The target is the sulfur carrier subunit of molybdopterin synthase from Chloroflexota, a small protein involved in making the molybdenum cofactor.

Target sequence: MVTVYIPAALRKFSGDREKVDLELAGGGSLRRVIDLLEKECPGIKEPLMFEGGIHPSIAVFINDVQAAAGIIEQVPEDATVRLLPAMGGGALQGSAPRRSPREAPAT

The site includes a strand surface bearing Ala59, Phe61, Arg82 and Leu84, with Asp64 and Gln66 in an adjoining loop. It extends to Pro7, Ala8 and Arg11, and along a glycine-rich stretch from Pro85 to Ser95. All structures and outcomes described here come from computational prediction, and none has been measured experimentally.

The starting binder has 86 residues: GTLTFKVTISQKGAETPALTALVVYDKNGKSLGPALDKVTLKKDGKSEFLFPVDVPDDDKVVRAQVFMVPENPDNKVYVESIEDLN

In silico complex, binder last:
């Protein structure tokens, strides 16, 4: 059984379930998992997909490893799948030089 | 090598555990190494977390994104900053 953890924004499709168990005999693709998830939770596939792939606002983790290849990622039959929504805000900052504050030139 | 990022997250609501991932990307949009962690968000406040990420020496991080699921779904959460500490 694959266990899929459902973020709160999508629990209207799971009947408020935090997680669902799906039968994935022998393992399969993440695409297959999403199709099984749609059968269990009608309507949940649409917000997860964009232009034939995983929606960019969602990160998928399979056994704590990001499914970086998207829907072709292989999912073991006993995996835990987590769907994490993107959080707004925060531009990357750091080792790039900061702009100097405006100051009168030193004489 | 290993890069360290400081993520500052603010939230309004009760203290809550949250499953958090920092995903970083190169100029081609390739994910370079997510860090997944369970953190605790302070009640009505800001929290700072360090995420070490393994990045190939011939690559460079140009973008980062926080993904998160708080245990309390009623909390309002947003990312204040993501700082490259290297």
């Amino acid at each position: 059984m694959v266990t899929v953890y459902i973020p709160a924004a999508l629990r209207k499709f799971s009947g408020d379930r935090e997680k669902v168990d799906l039968e994935l005999a022998g393992g399969g693709s993440l695409r297959r998992v999403i199709d099984l998830l749609e059968k269990e939770c009608p309507g949940i596939k649409e917000p997860l997909m964009f232009e034939g792939g995983i929606h960019p606002s969602i990160a998928v983790f399979i056994n704590d490893v990001q499914a970086a290849a998207g829907i072709i990622e292989q999912v073991p039959e006993d995996a835990t799948v987590r769907l994490l929504p993107a959080m707004g805000g925060g531009a990357l900052q750091g080792s790039a030089p900061r702009r100097s504050p405006r100051e009168a030139p030193a004489t | 090598g290993t890069l360290t990022f400081k993520v500052t997250i603010s939230q309004k609501g009760a203290e809550t555990p949250a499953l958090t991932a920092l995903v970083v990307y190169d100029k081609n949009g390739k994910s370079l190494g997510p860090a997944l962690d369970k953190v605790t968000l302070k009640k009505d406040g800001k929290s700072e977390f360090l995420f070490p990420v393994d990045v190939p020496d011939d690559d460079k991080v140009v973008r980062a994104q926080v993904f998160m699921v708080p245990e309390n779904p009623d909390n309002k959460v947003y990312v204040e900053s993501i700082e490259d500490l290297n």

Binder Leu19, Ala21, Pro34 and Leu36 cover the target's strand surface. The binder's fifth strand, which carries Phe67, makes backbone hydrogen bonds to target Pro85 and Met87, and its sixth follows the target chain as far as Gln93. Each mutant is made from, and compared with, the best design so far, called the current lead. All changes are in the binder.

The first mutant combines p.Pro73Gly, p.Val79Gln and p.Glu83Gln, and predicted binding is reduced. Val79 pairs through its backbone with target Gly88 and Gly90, whereas Gln79 only grazes target Met87 in a shifted pose. Gly73 loosens the proline's packing on target Ala8, and Gln83 loses a faint contact with target Gln93. New packing on target Met87 appears elsewhere, but seemingly does not make up for the disrupted backbone pairing.

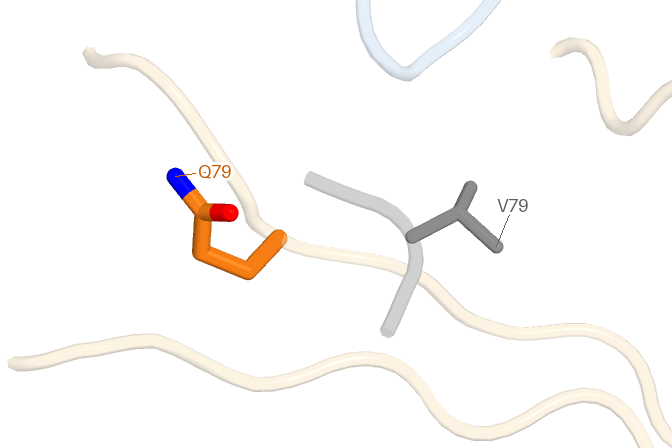
Close-up of p.Val79Gln with the old binder laid onto the new pose, old side chain in gray and new in orange; target residues, blue in close-ups, are too distant to be drawn here. Dashes in these pictures mark polar contacts in a single prediction; the text goes by what most predictions agree on, which may be fewer bonds.

With p.Leu36Asp and p.Met68Thr, the modelled interface deteriorates severely. In the lead, Leu36 rests on target Phe61 and Asp64, while Met68 lies against target Met87 and bonds through its backbone to target Pro85. The mutant cannot be placed reliably. Aspartate would plausibly repel target Asp64, and threonine offers less nonpolar surface than methionine, so either could be responsible.

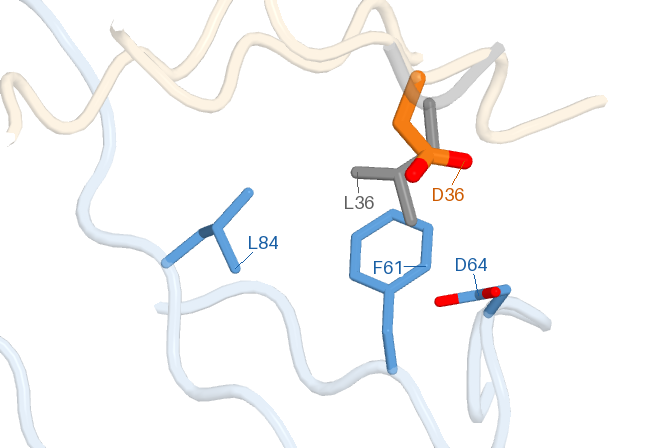
The p.Leu36Asp change, laid onto the earlier pose, with target Phe61, Asp64 and Leu84.

Pairing p.Arg63Asn with p.Met68Trp is predicted to destabilize the complex greatly. Again no dependable binding mode emerges. Arg63 has only a glancing contact with target Leu92, so suspicion falls more on position 68, where a rigid indole may fit poorly beside the paired backbones.

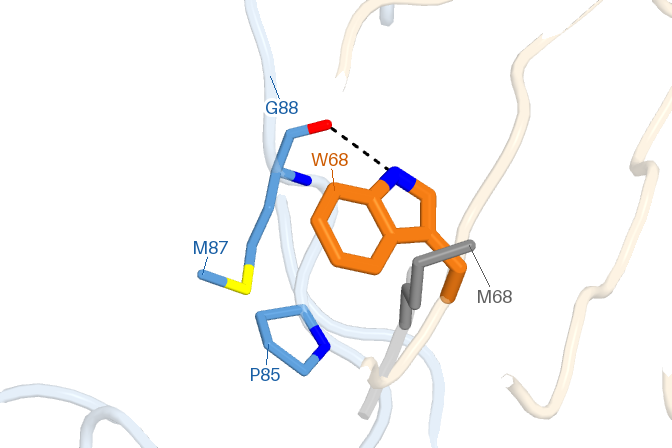
The p.Met68Trp change with target Pro85, Met87 and Gly88.

Predicted affinity decreases sharply with p.Leu19Gln and p.Val66Arg. The lead's Leu19 packs against target Arg82 and Leu84, and Val66 meets target Met87 with both backbone and side chain. The mutant's placement is too uncertain to yield contacts, but both changes put polar groups where hydrophobic ones were packed, which probably carries a desolvation cost.

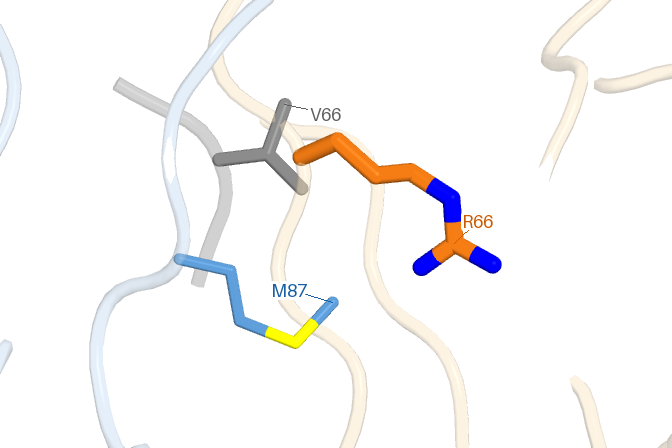
The p.Val66Arg change beside target Met87.

The mutant carrying p.Thr20Val, p.Val61Tyr and p.Ser81Leu underperforms in silico. Tyr61 and Leu81 turn marginal contacts into packing on target Leu92 and Gln93, respectively, while Val20 loses the threonine's light touch on target Leu84. Elsewhere, binder Val66 and Val77 stop packing on target Met87, and binder Val79 loses its backbone bond to target Gly88. These central losses may outweigh the gains.

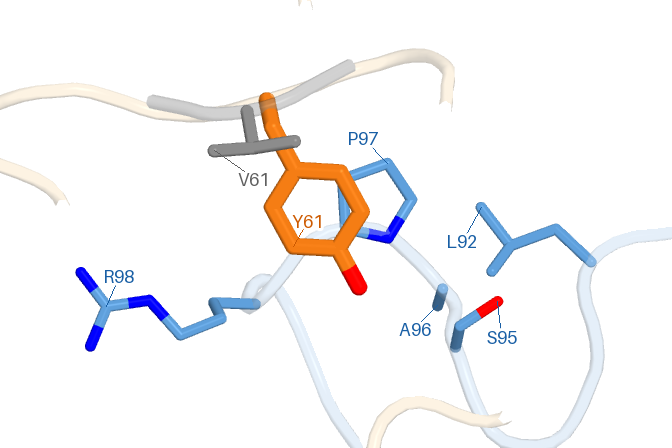
The p.Val61Tyr change with target Leu92 and Ser95 to Arg98.

Predicted binding is greatly improved by p.Val69Glu, p.Glu83Arg and p.Asp84Asn. Where Val69 simply packs on target Leu84, Glu69 lies against target Pro7, hydrogen bonds to the backbone of target Ala8 and forms a salt bridge with target Arg11. A carboxylate suits this spot, where a backbone amide and a positive side chain can both receive it. Arg83 packs more closely on target Gln93, and Asn84 retains the backbone bond to that residue. Glu69 offers the clearest explanation, although it is not tested alone. All three changes pass into the new lead.

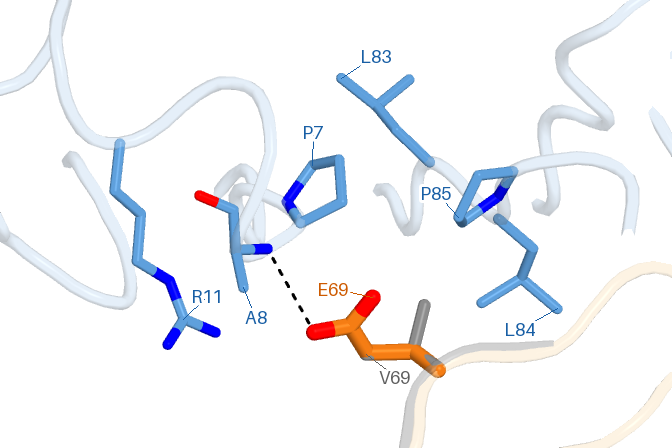
The p.Val69Glu change with target Pro7, Ala8, Arg11 and Leu83 to Pro85.

Introducing p.Gln65His and p.Asn84Leu strongly reduces predicted binding. Gln65 packs on target Ala86 and hydrogen bonds to the backbone of target Met87, and Asn84 pairs with target Gln93. Neither replacement holds a stable contact. The pose moves, and binder Val66 and Tyr78 lose packing along target Met87 to Gly89. Histidine may be unable to reproduce the reach and geometry of the glutamine amide.

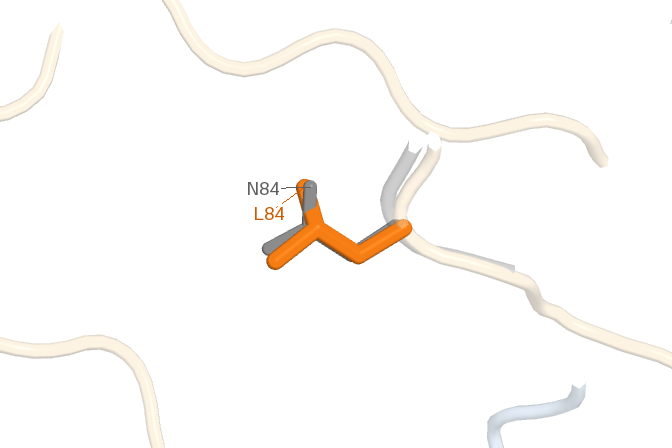
The p.Asn84Leu change, with the old binder laid onto the new pose and no target residue near enough to draw.

The combination of p.Lys46Glu and p.Val61Trp outperforms the current lead in silico. Position 46 has no persistent target contact with either side chain. Val61 only brushes target Leu92, whereas the broad ring of Trp61 packs on target Gln93. The pose adjusts, bringing binder Arg63 onto target Leu92 while binder Phe5 and Tyr78 lose contacts. The tryptophan packing may help, but an indirect effect of the charge reversal cannot be excluded. Both changes are carried forward.

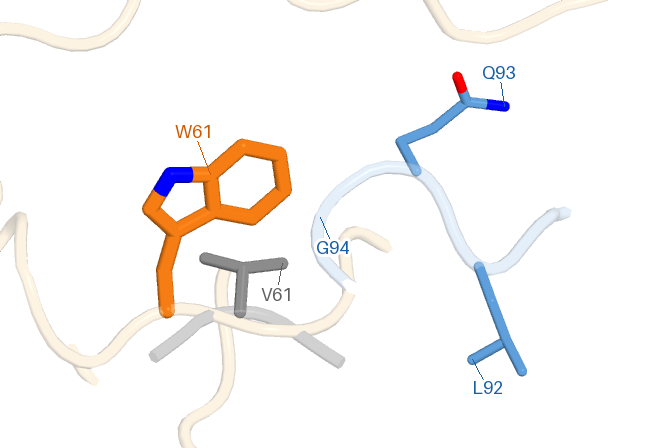
The p.Val61Trp change with target Leu92, Gln93 and Gly94.

The modelled interface deteriorates markedly with p.Trp61Leu, p.Gln65Tyr and p.Val79Tyr. Leu61 packs on target Leu92 as well as Gln93, and Tyr79 adds target Gly88 to the valine's contact with target Met87. Tyr65, however, lies on target Gly89 and Gly90, giving up the glutamine's hydrogen bond. Despite new backbone bonds to target Asp64 and Gln66, the shifted binder loses packing of Leu19 on target Leu84 and of Pro34 on target Phe61. As with histidine, a ring at position 65 seems a poor substitute for the amide.

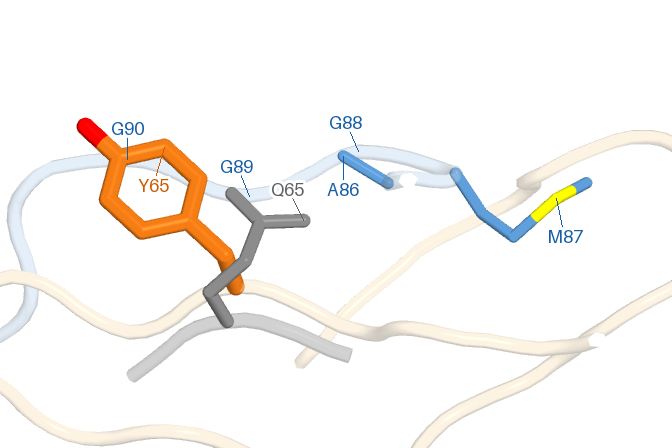
The p.Gln65Tyr change with target Ala86 to Gly90.

A mutant with p.Leu19Phe and p.Met68Phe falls far below the lead in predicted affinity. Locally little looks amiss: Phe19 still packs on target Arg82 and Leu84, and Phe68 keeps the backbone bond to target Pro85 while packing on target Met87. Yet binder Glu69 loses its salt bridge with target Arg11, and binder Pro34 and Phe67 lose contact with target Phe61 and Ser57, respectively. The rings may be accommodated at their neighbours' expense.

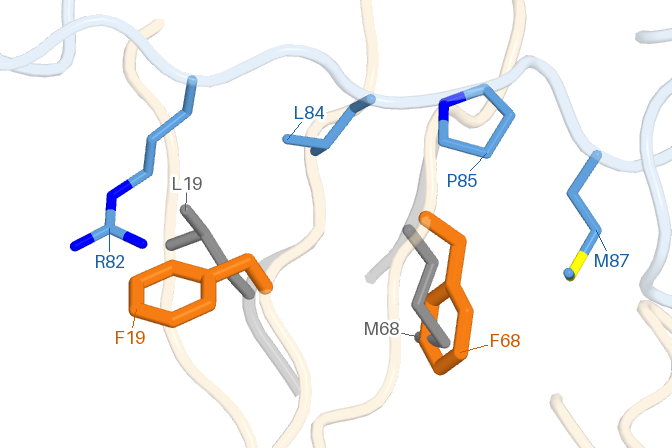
The p.Met68Phe and p.Leu19Phe changes with target Arg82, Leu84, Pro85 and Met87.

Together, p.Phe67His and p.Ile82Met are predicted to destabilize the complex substantially. Phe67 sits among target Ser57 to Ala59 and Leu84 to Ala86. His67 keeps most of this packing and adds hydrogen bonds to the target backbone, while Met82 extends the isoleucine's contact from target Gly90 to Ala91. The pose shifts, however, and binder Leu19 leaves target Leu84. The new bonds may not repay the burial of a polar imidazole in a largely hydrophobic pocket.

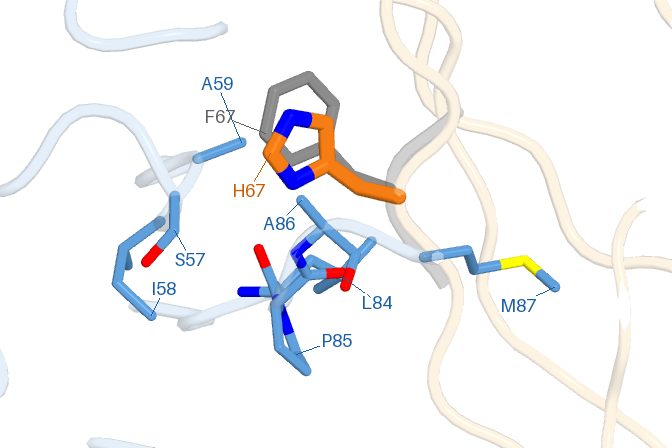
The p.Phe67His change with target Ser57 to Ala59 and Leu84 to Met87.

Predicted binding is essentially unchanged by p.Pro73Glu and p.Val77Ser, so the lead stands. Glu73 replaces the proline's faint contacts with a salt bridge to target Arg11, and Ser77, like the valine, only skims target Met87. Binder Gln65 loses its hydrogen bond as other contacts form around target Met87 and Leu92. A further acid may add little because the lead's Glu69 already engages the arginine.

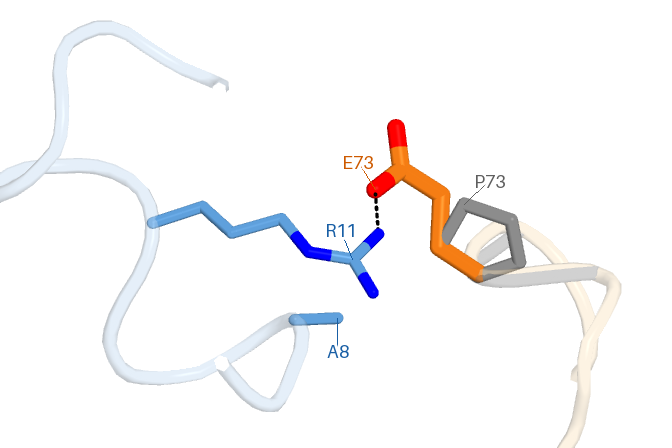
The p.Pro73Glu change with target Ala8 and Arg11.

With p.Val62Leu and p.Glu69Pro, predicted affinity decreases steeply. No trustworthy pose is obtained. Val62 has little contact to lose, just reaching target Gln93, but proline at 69 removes the carboxylate that meets target Ala8 and Arg11. It also lacks an amide hydrogen and could distort the strand, so the result need not reflect charge alone.

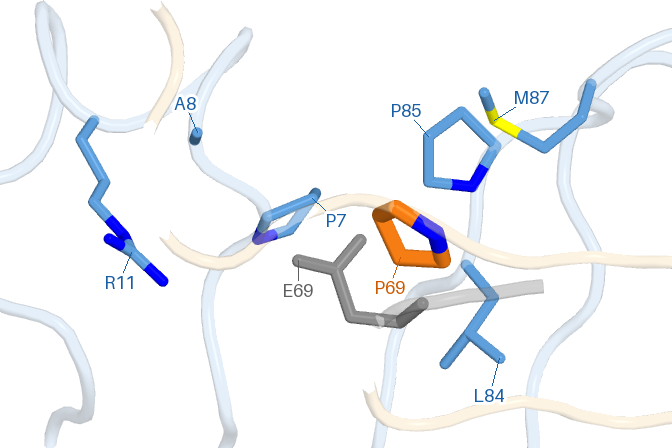
The p.Glu69Pro change with target Pro7, Ala8, Arg11, Leu84, Pro85 and Met87.

The pair p.Leu19Gln and p.Leu36Lys underperforms by a wide margin in silico. Both residues retain the leucines' packing partners, and Lys36 gains a salt bridge with target Asp64, but its charge also approaches target Arg82. With opposite charges flanking target Phe61, this patch may be awkward for lysine and aspartate alike. Both have been tried only alongside another change, here one that makes position 19 polar.

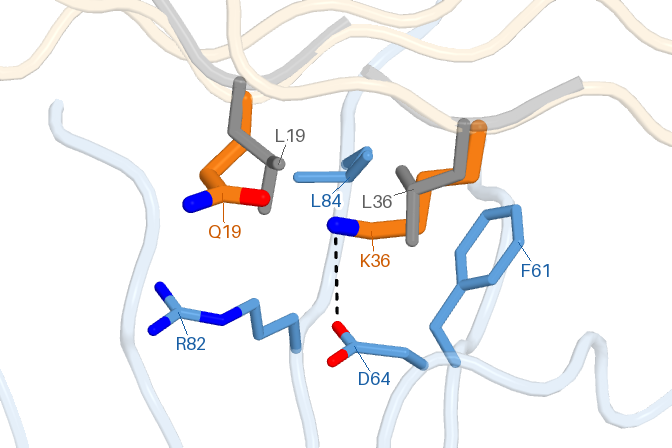
The p.Leu36Lys and p.Leu19Gln changes with target Phe61, Asp64, Arg82 and Leu84.

The modelled interface improves with p.Val23Ile and p.Pro34Ala. Val23 scarcely reaches target Gln66, whereas Ile23, one carbon larger, packs on both target Phe61 and Gln66. Ala34 preserves the proline's contacts with the same pair and may sit more comfortably in a strand. Further away, binder Ala64 gains a backbone bond to target Leu92, and binder Phe5 packs on that leucine again. A closer nonpolar fit is a reasonable inference, and this mutant becomes the current lead.

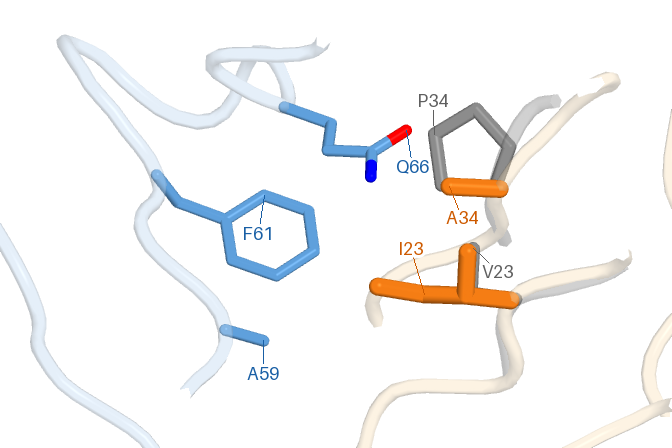
The p.Pro34Ala and p.Val23Ile changes with target Ala59, Phe61 and Gln66.

Making p.Trp61Val and p.Arg63Ser leaves predicted affinity about level, and neither is retained. Trp61 packs on target Gln93 and Gly94, and Arg63 on target Gln93, while their replacements only graze target Leu92. Hydrogen bonds to the backbone of target Gly90, Leu92 and Gly94 disappear, but packing is gained on target Ser57, Gly88 and Leu92. The glycine-rich stretch seems able to settle in several ways, which cautions against giving tryptophan much credit for the earlier gain.

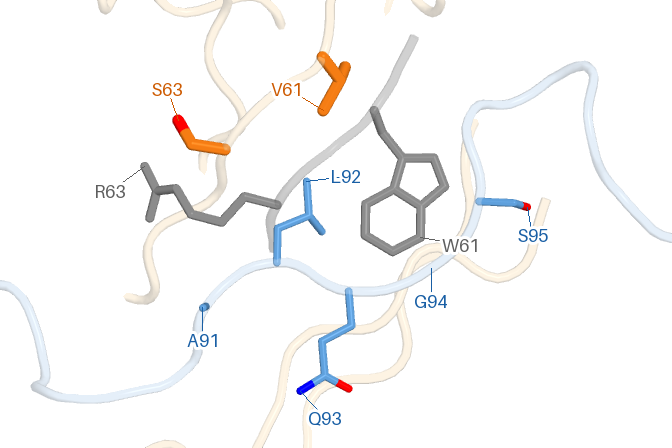
The p.Trp61Val and p.Arg63Ser changes with target Ala91 to Ser95.

The mutant with p.Lys42Pro and p.Arg63Ser performs on a par with the lead in silico. Loop position 42 makes no lasting target contact before or after. Ser63 exchanges the arginine's packing on target Gln93 for light contacts nearby, while binder Trp61 gains a backbone bond to target Ala96. Arginine again appears dispensable here, and the lead is kept.

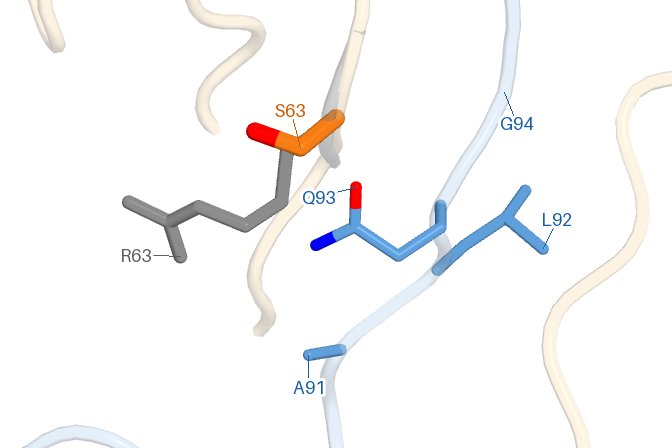
The p.Arg63Ser change with target Ala91 to Gly94.

The best design overall carries p.Val23Ile, p.Pro34Ala, p.Lys46Glu, p.Val61Trp, p.Val69Glu, p.Glu83Arg and p.Asp84Asn. Its interface is modelled with confidence, and its predicted binding is greatly improved over the start.

Final sequence: GTLTFKVTISQKGAETPALTALIVYDKNGKSLGAALDKVTLKKDGESEFLFPVDVPDDDKWVRAQVFMEPENPDNKVYVESIRNLN

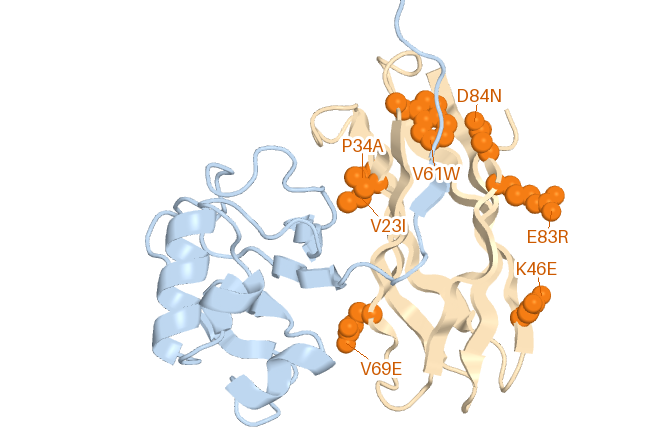
The whole final complex, with the target in pale blue, the binder in pale orange and side chains that differ from the start as orange spheres.

The predictions favor a binder whose strand at positions 62 to 68 pairs with the target backbone between Pro85 and Gly94. Along this strand they prefer glutamine at 65 for hydrogen bonding, valine at 66 and flexible methionine at 68 against target Met87, and phenylalanine at 67 in the pocket by target Ala59 and Leu84. Glutamate at 69 is favored for target Ala8 and Arg11. The surface around target Phe61 and Leu84 is best matched by aliphatic residues: leucine at 19 and 36, isoleucine at 23 and alanine at 34. Binder positions 61 and 63 appear more tolerant.

Because changes always come in groups, these preferences remain inferences. They argue against charge at 36 or 66, polar residues at 19 or 67, rings at 65 or 68, and proline at 69. They also disfavor added contacts that come at the cost of the central backbone pairing or the surrounding hydrophobic fit.